# Designing a minibinder for a ribosomal protein acetyltransferase

A tryptophan on a loop is the landmark of this site on ribosomal protein S18-alanine N-acetyltransferase from Candidatus Colimorpha enterica. Nearby strands carry a mix of nonpolar and charged side chains. All structures and outcomes here come from computation, and none has been measured in the laboratory.

Target sequence: MERRADGITVVPLEHSRIGEIAAIEALCFSDPWSEASFFSAAENGMYSFYAAIDPVTGRVCGYGGMFTVCDSAEIATVAVLPEYRGRGIGLMIMNFLITDAEKRGAEAVHLEVRESNLPAIALYEKCGFTKDGRRKGYYRFPKEDAVLMTKHMTSLPL

Starting minibinder, 63 residues: MPTVKEAFREYFLDLIQAKRGNEPVSEVRRRFLEKYRDFIEDVLRSGDEDAQRELREFLAFPQ

The two are predicted to dock like this:
Amino acid sequence: MERRADGITVVPLEHSRIGEIAAIEALCFSDPWSEASFFSAAENGMYSFYAAIDPVTGRVCGYGGMFTVCDSAEIATVAVLPEYRGRGIGLMIMNFLITDAEKRGAEAVHLEVRESNLPAIALYEKCGFTKDGRRKGYYRFPKEDAVLMTKHMTSLPL
Amino acid sequence: MPTVKEAFREYFLDLIQAKRGNEPVSEVRRRFLEKYRDFIEDVLRSGDEDAQRELREFLAFPQ
Repeated sequence: MERRADGITVVPLEHSRIGEIAAIEALCFSDPWSEASFFSAAENGMYSFYAAIDPVTGRVCGYGGMFTVCDSAEIATVAVLPEYRGRGIGLMIMNFLITDAEKRGAEAVHLEVRESNLPAIALYEKCGFTKDGRRKGYYRFPKEDAVLMTKHMTSLPL
Repeated sequence: MPTVKEAFREYFLDLIQAKRGNEPVSEVRRRFLEKYRDFIEDVLRSGDEDAQRELREFLAFPQ
């Protein structure tokens, strides 16, 4: 199932686009994953990455990645370029990740987020995540606590 | 005492931070295994086949 936002499509990440998502990561996070880390994760069969593509430019405007082990999934990173925010792209990416987790048999999807990132928290709550913990000083530059959130998958996987 | 899932949730949070250059991934694994040594041994001795399977799958997760 694919949902479009202003013609934007979400697709599995092609390895040729890892450089693009590493650049977005560096813009969006003070402490970004390296390109090498993305390559390593992308070769790991337990990771899933999706990219949002702007059909006008042909370029990545957002992405998300998670890994699934046993019946638990952890969203590792989600980002949307600043000029593309507020257009439903983050929700599209989250829905692809959640659907993927469901297909892999996850019973729960977990994530962490800066406690000050109220727009992201609101998005995750809209996706059915609830706050279930805190990790003091988890983030750096600046130092900040993480809010831990979980979505419980109540449907049986197909 | 934590569940296997709860213990590994802690590990995965640290692993994600390590990929941001916070510390080497191998140090995250070493610290986790040291902290949870007794717990892991207890699960392996328990006869709880579901917990043992879950533990093995989490331990096999590539870094």

The binder meets the target mainly through helix 1 and helix 3. Each candidate adds substitutions to the running best, initially the starting design, and is compared with it.

## 1. K5R/F61Y

How does the binder fare with K5R/F61Y?

Prediction: It ranks far worse. On helix 1, Arg5 keeps lysine's salt bridge to target Asp71 and adds target Glu107. On helix 3, Tyr61 lies against target Met46, Tyr47, Phe67 and Val69, as phenylalanine does. The contacts leave the drop unexplained, though a hydroxyl may be costly in this largely nonpolar patch.

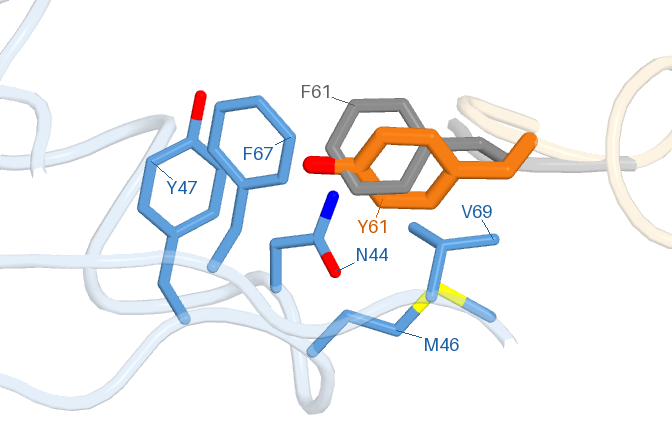
F61Y near target Met46, Tyr47, Phe67 and Val69, with the old side chain gray, the new one orange and target residues blue. Each close-up shows one of several predicted models, with close polar atoms joined by dashes; the text follows the consensus of the predictions, so the two can differ.

## 2. L13T/D14E

What does L13T/D14E do to helix 1?

Prediction: Computed affinity falls. Glu14 preserves aspartate's salt bridge to target Arg135. Thr13 gains a hydrogen bond to that arginine but gives up leucine's contact with target Leu148, suggesting that a polar bond may not repay lost hydrophobic packing.

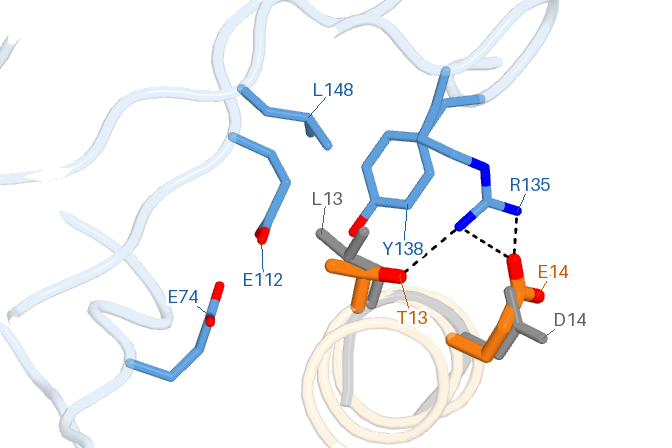
L13T/D14E with target Glu112, Arg135, Tyr138 and Leu148.

## 3. R20E/F61Q

Where does R20E/F61Q stand?

Prediction: It underperforms badly in silico, with no reliable bound arrangement. The original Arg20, on helix 1, pairs with target Glu25 and rests against target Asp31 and Trp33, so glutamate would put negative charge among acids. Gln61 also replaces a well-packed ring with a polar group. Either could be responsible.

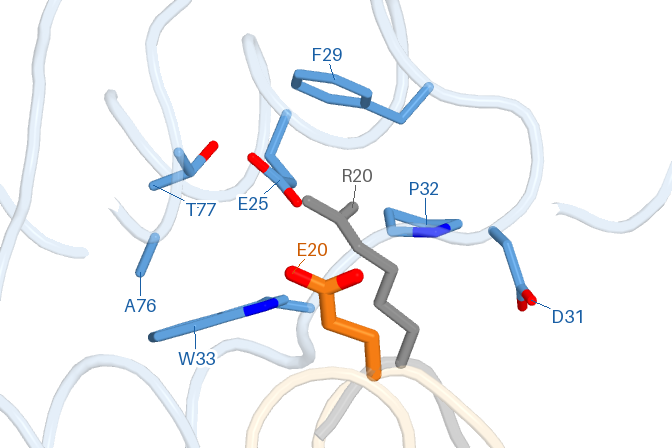
R20E laid onto the earlier design's pose, near target Glu25, Asp31 and Trp33.

## 4. L13M/D14S

What follows from L13M/D14S?

Prediction: Modelled affinity falls sharply, and the binder's placement becomes uncertain. Serine cannot reproduce Asp14's salt bridge to target Arg135, and flexible methionine may fit less snugly than leucine against target Tyr138 and Leu148.

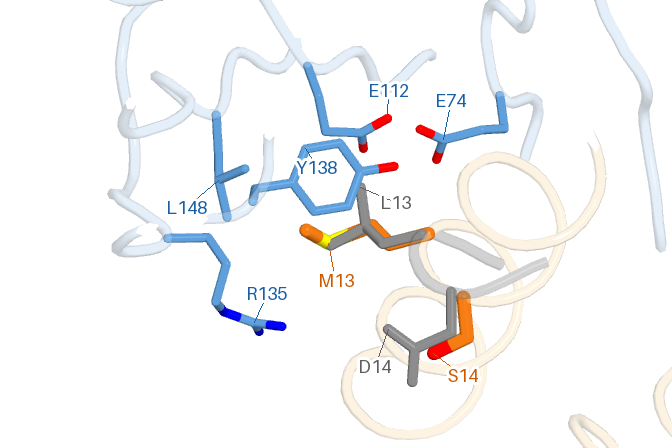
L13M/D14S beside target Arg135, Tyr138 and Leu148.

## 5. R9L/F61L

How does R9L/F61L compare?

Prediction: It is far inferior by the score and yields no trustworthy complex. Arg9, on helix 1, normally lies along target His110 and Leu148 and pairs with target Asp132. Leucine offers a nonpolar surface but no charge, and at position 61 it removes an aromatic ring.

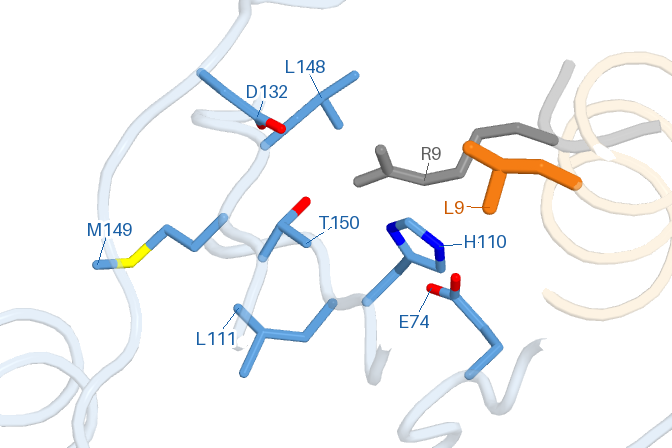
R9L near target His110, Asp132 and Leu148.

## 6. F12L/R53L

What happens with F12L/R53L?

Prediction: The candidate ranks much worse. On helix 1, Phe12 touches target Phe67 and Val69, whereas Leu12 reaches only Phe67. On helix 3, Arg53 just grazes target Cys70, and leucine makes no lasting contact. Binder Arg9 also loses its salt bridge to target Asp132, so the cost may extend beyond the substituted positions.

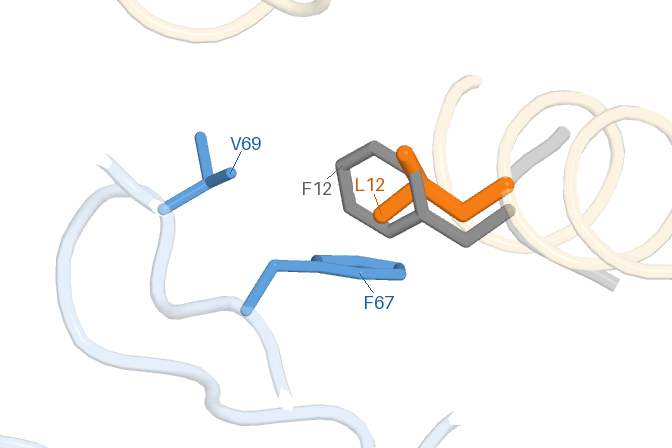
F12L with target Phe67 and Val69.

## 7. K5N/F61L

What is the effect of K5N/F61L?

Prediction: Expected affinity falls steeply, and no dependable binding geometry emerges. Neutral asparagine cannot form Lys5's salt bridge with target Asp71, while leucine offers the target's nonpolar patch less surface than Phe61.

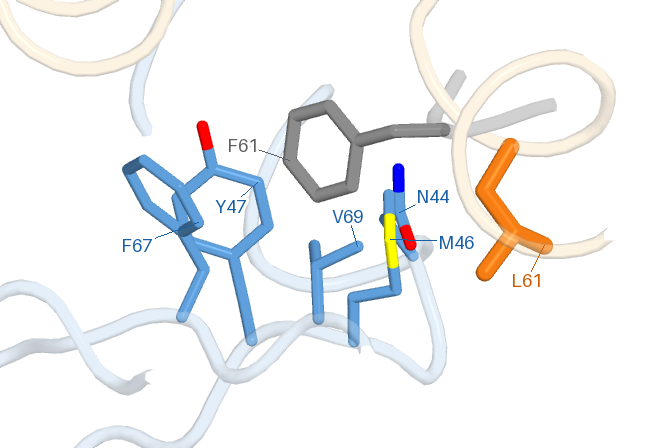
F61L near target Met46, Tyr47, Phe67 and Val69.

## 8. F58Y/F61K

How does helix 3 respond to F58Y/F61K?

Prediction: The candidate underperforms heavily in silico and cannot be placed with confidence. Tyr58 adds a hydroxyl to a ring that sits against target Val69 and Cys70. Lys61 brings charge to a hydrophobic surface, where shedding water is probably expensive.

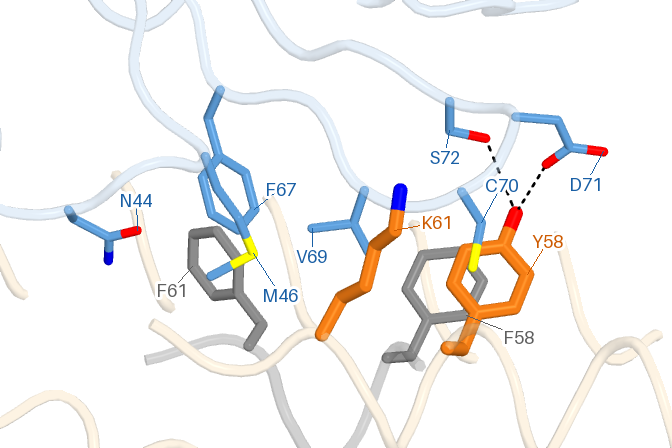
F58Y/F61K with target Met46, Phe67, Val69 and Cys70.

## 9. L13I/P62I

What comes of L13I/P62I?

Prediction: Computed affinity rises sharply, and this becomes the running best. Ile13 retains leucine's packing against target Glu112, Tyr138 and Leu148. Ile62, at the end of helix 3, drops proline's contact with target Asn44.

Elsewhere, binder Phe12 now reaches target Glu74, binder Leu15 meets target Phe67, and the backbone of binder Gln17 hydrogen-bonds to target Tyr138. Helix 1 seems better seated, but neither substitution can claim the gain alone.

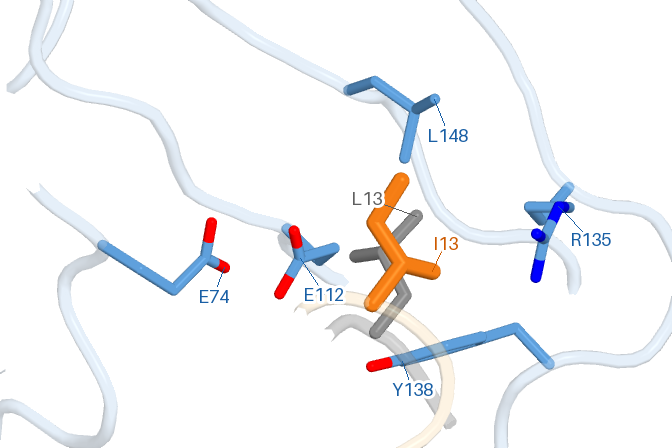
L13I among target Glu112, Tyr138 and Leu148.

## 10. L15W/F58Y

With L13I/P62I carried forward, how does L15W/F58Y do?

Prediction: It is much inferior by the score. Trp15, on helix 1, extends leucine's contact with target Phe67 to target Trp33 and Tyr47. Tyr58 keeps phenylalanine's partners, but binder Phe12 loses target Glu74. The bulky indole may shift the helix, or the new hydroxyl may be poorly accommodated.

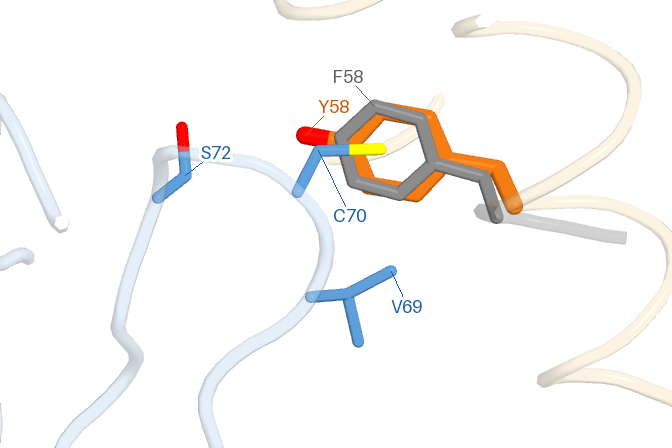
F58Y beside target Val69 and Cys70.

## 11. K5R/E54S

What difference does K5R/E54S make?

Prediction: The ranking is essentially unchanged, and the running best stays. Arg5 adds target Glu107 to its pairing with target Asp71. On helix 3, Ser54 still touches target Cys70 and removes glutamate's negative charge near Asp71, although binder Phe58 loses Cys70. Arginine looks tolerable at position 5, which casts suspicion on F61Y in candidate 1.

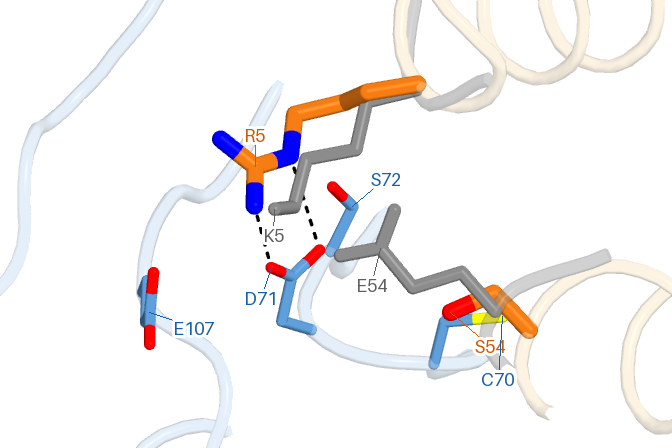
K5R/E54S with target Cys70, Asp71 and Glu107.

## 12. K5N/F61L

How does K5N/F61L fare on the current running best?

Prediction: It ranks far worse, although this time the binder can be placed. Asn5 makes a hydrogen bond to target Asp71 in place of a salt bridge. Leu61 holds target Met46 and Val69 but misses Tyr47 and Phe67, suggesting that it is too small to span the patch.

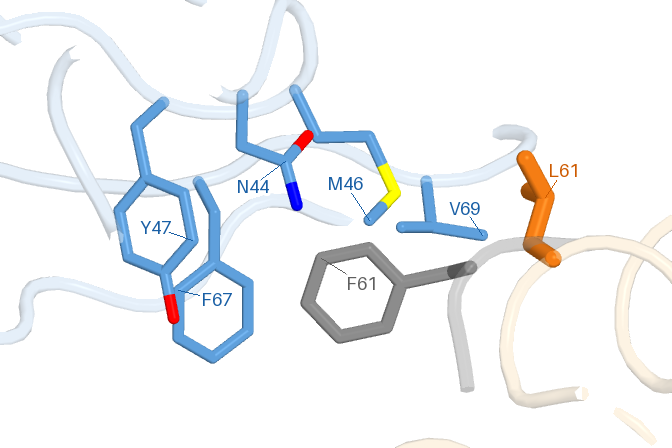
F61L facing target Met46, Tyr47, Phe67 and Val69.

## 13. Q17K/R20H

What does Q17K/R20H bring to helix 1?

Prediction: Modelled affinity falls a long way. Lys17 stays against target Tyr138 but lacks glutamine's side-chain hydrogen bond to that residue's backbone. His20 still meets target Asp31 and Trp33, yet loses arginine's links to target Glu25, Phe29 and Thr77. Shorter and mostly neutral, histidine seems a poor substitute here.

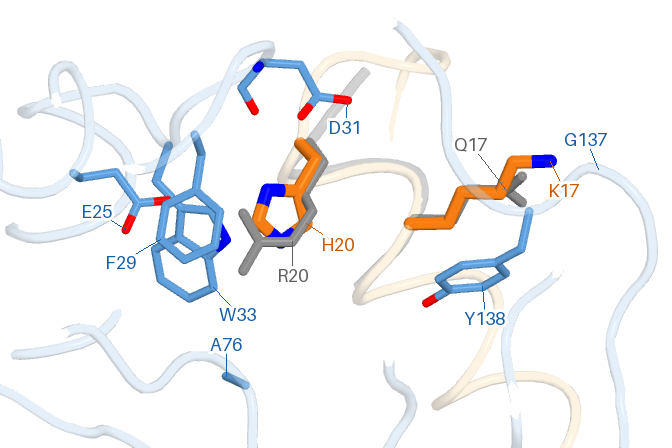
Q17K/R20H near target Glu25, Asp31, Trp33 and Tyr138.

## 14. R20A/F61L

Where does R20A/F61L leave the design?

Prediction: It ranks far worse, with no convincing bound model. Alanine has neither the charge to pair with target Glu25 nor the length to cover target Phe29 and Trp33. Leu61 removes the helix 3 ring as well, so both ends of the interface probably suffer.

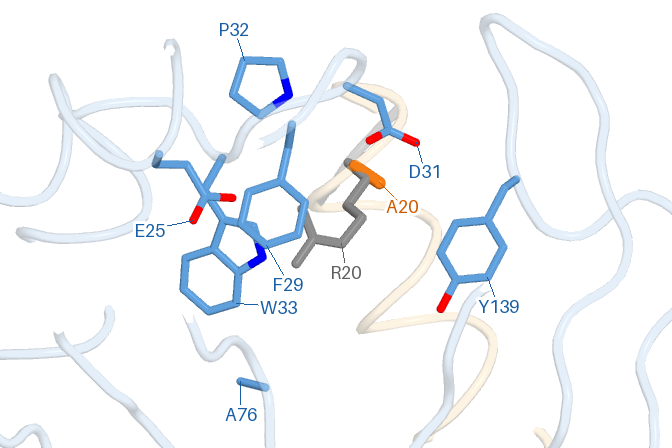
R20A laid onto the earlier design's pose, with target Glu25, Phe29 and Trp33.

## 15. R20S/E57F

What is the result of R20S/E57F?

Prediction: The candidate underperforms severely in silico, and its position on the target is unresolved. Ser20 is polar but short and uncharged, unlikely to reach target Glu25. Phe57 puts a ring on helix 3 where glutamate touches target Cys70, with an effect that cannot be separated out.

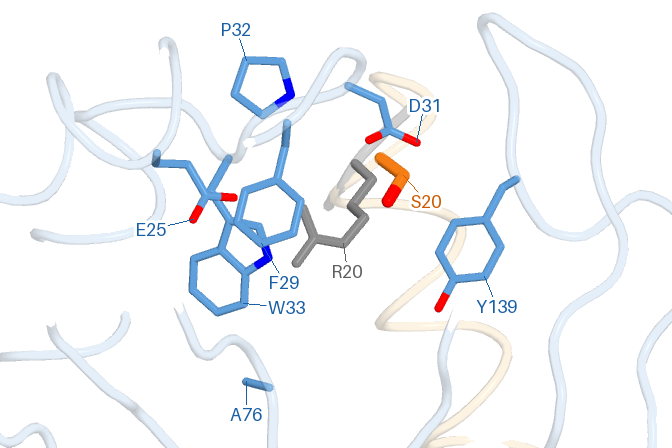
R20S laid onto the earlier design's pose, near target Glu25, Asp31 and Trp33.

## 16. D14S/F61L

How does D14S/F61L measure up?

Prediction: Expected affinity falls markedly. Ser14 loses aspartate's hold on target Arg135, though binder Glu10 takes up a salt bridge there. Leu61 again misses target Tyr47 and Phe67, and the helix 1 contacts gained in candidate 9 disappear. The replacement charge pair apparently cannot offset these losses.

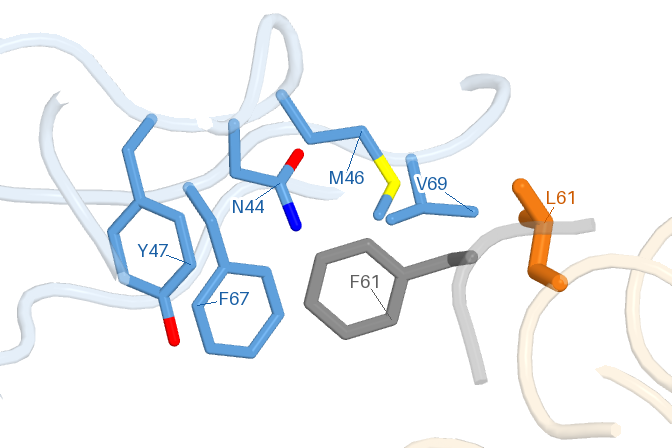
F61L alongside target Met46, Tyr47, Phe67 and Val69.

## 17. F12S/E54R

What changes with F12S/E54R?

Prediction: It is superior by the score and becomes the running best. Arg54 replaces a like charge near target Asp71 with salt bridges to target Asp71 and Glu107, while binder Lys5 releases Asp71. Ser12 keeps target Phe67 and Glu74 but loses Val69.

Binder Phe8, on helix 1, now settles against target Phe67, Val69 and Cys70, perhaps using room vacated by Phe12. Charge matching and repacking may both contribute.

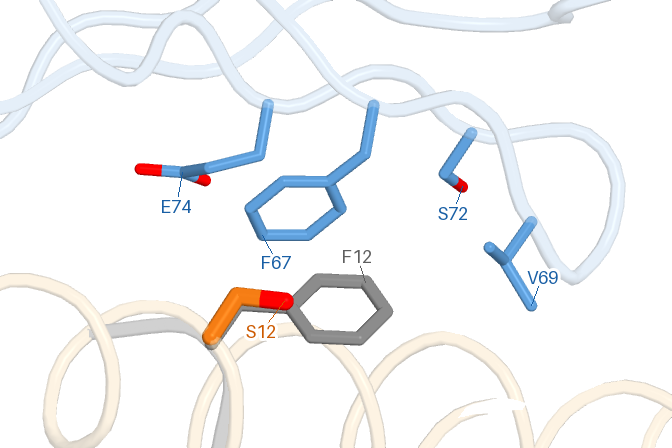
F12S near target Phe67, Val69 and Glu74.

## 18. F8M/F61L

With F12S/E54R also carried forward, what does F8M/F61L do?

Prediction: It ranks much worse. Met8 keeps target Val69 and Cys70 but loses Phe67, and Leu61 loses target Tyr47 and Phe67. Binder Lys5 regains target Asp71, but binder Arg53 lets go of it and Arg54 loses target Glu107. Removing both rings probably leaves the target's aromatic surface poorly covered.

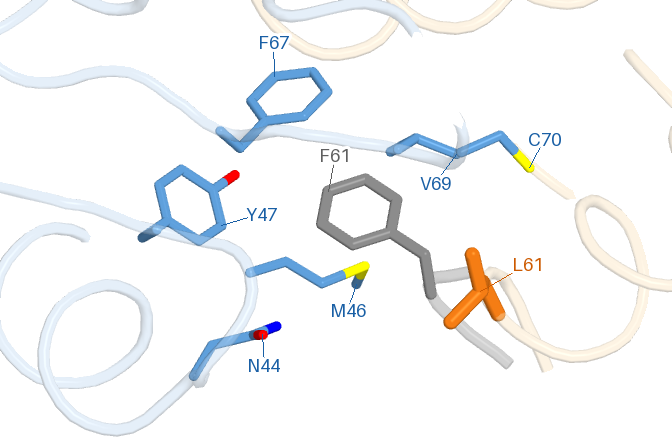
F61L with target Met46, Tyr47, Phe67 and Val69.

## What the target wants

The overall best is candidate 17, carrying F12S/L13I/E54R/P62I. It ranks far better than the start, and its interface is predicted with confidence.

Final sequence: MPTVKEAFREYSIDLIQAKRGNEPVSEVRRRFLEKYRDFIEDVLRSGDEDAQRRLREFLAFIQ

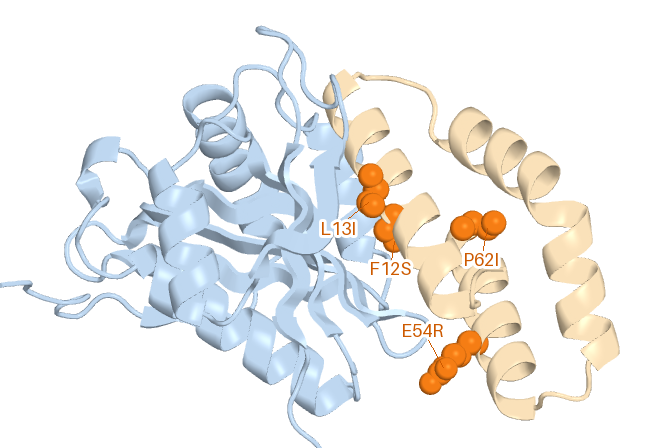
The final complex, with the target pale blue, the binder pale orange and side chains that differ from the start as orange spheres.

Because substitutions come in pairs, preferences at single positions are inferences. The predictions favor phenylalanine at binder position 61, spanning target Met46, Tyr47, Phe67 and Val69, and arginine at 20, pairing with target Glu25 beside Trp33. Every candidate that replaces either ranks far worse.

On helix 1, they favor a branched hydrophobic side chain at 13, with isoleucine against target Tyr138 and Leu148, and glutamine at 17 for the backbone of Tyr138. Binder Phe8, Leu15 and Ile16 cover target Phe67, and position 12 can be small, at least alongside Arg54. Positive charge suits binder position 9, facing target Asp132, and positions 5, 53 and 54, near the target's acidic Asp71 and Glu107.

The predictions disfavor smaller or more polar residues at 61, short or acidic ones at 20, and the pairing of tryptophan at 15 with tyrosine at 58. On this target, extra contacts alone do not ensure higher predicted affinity.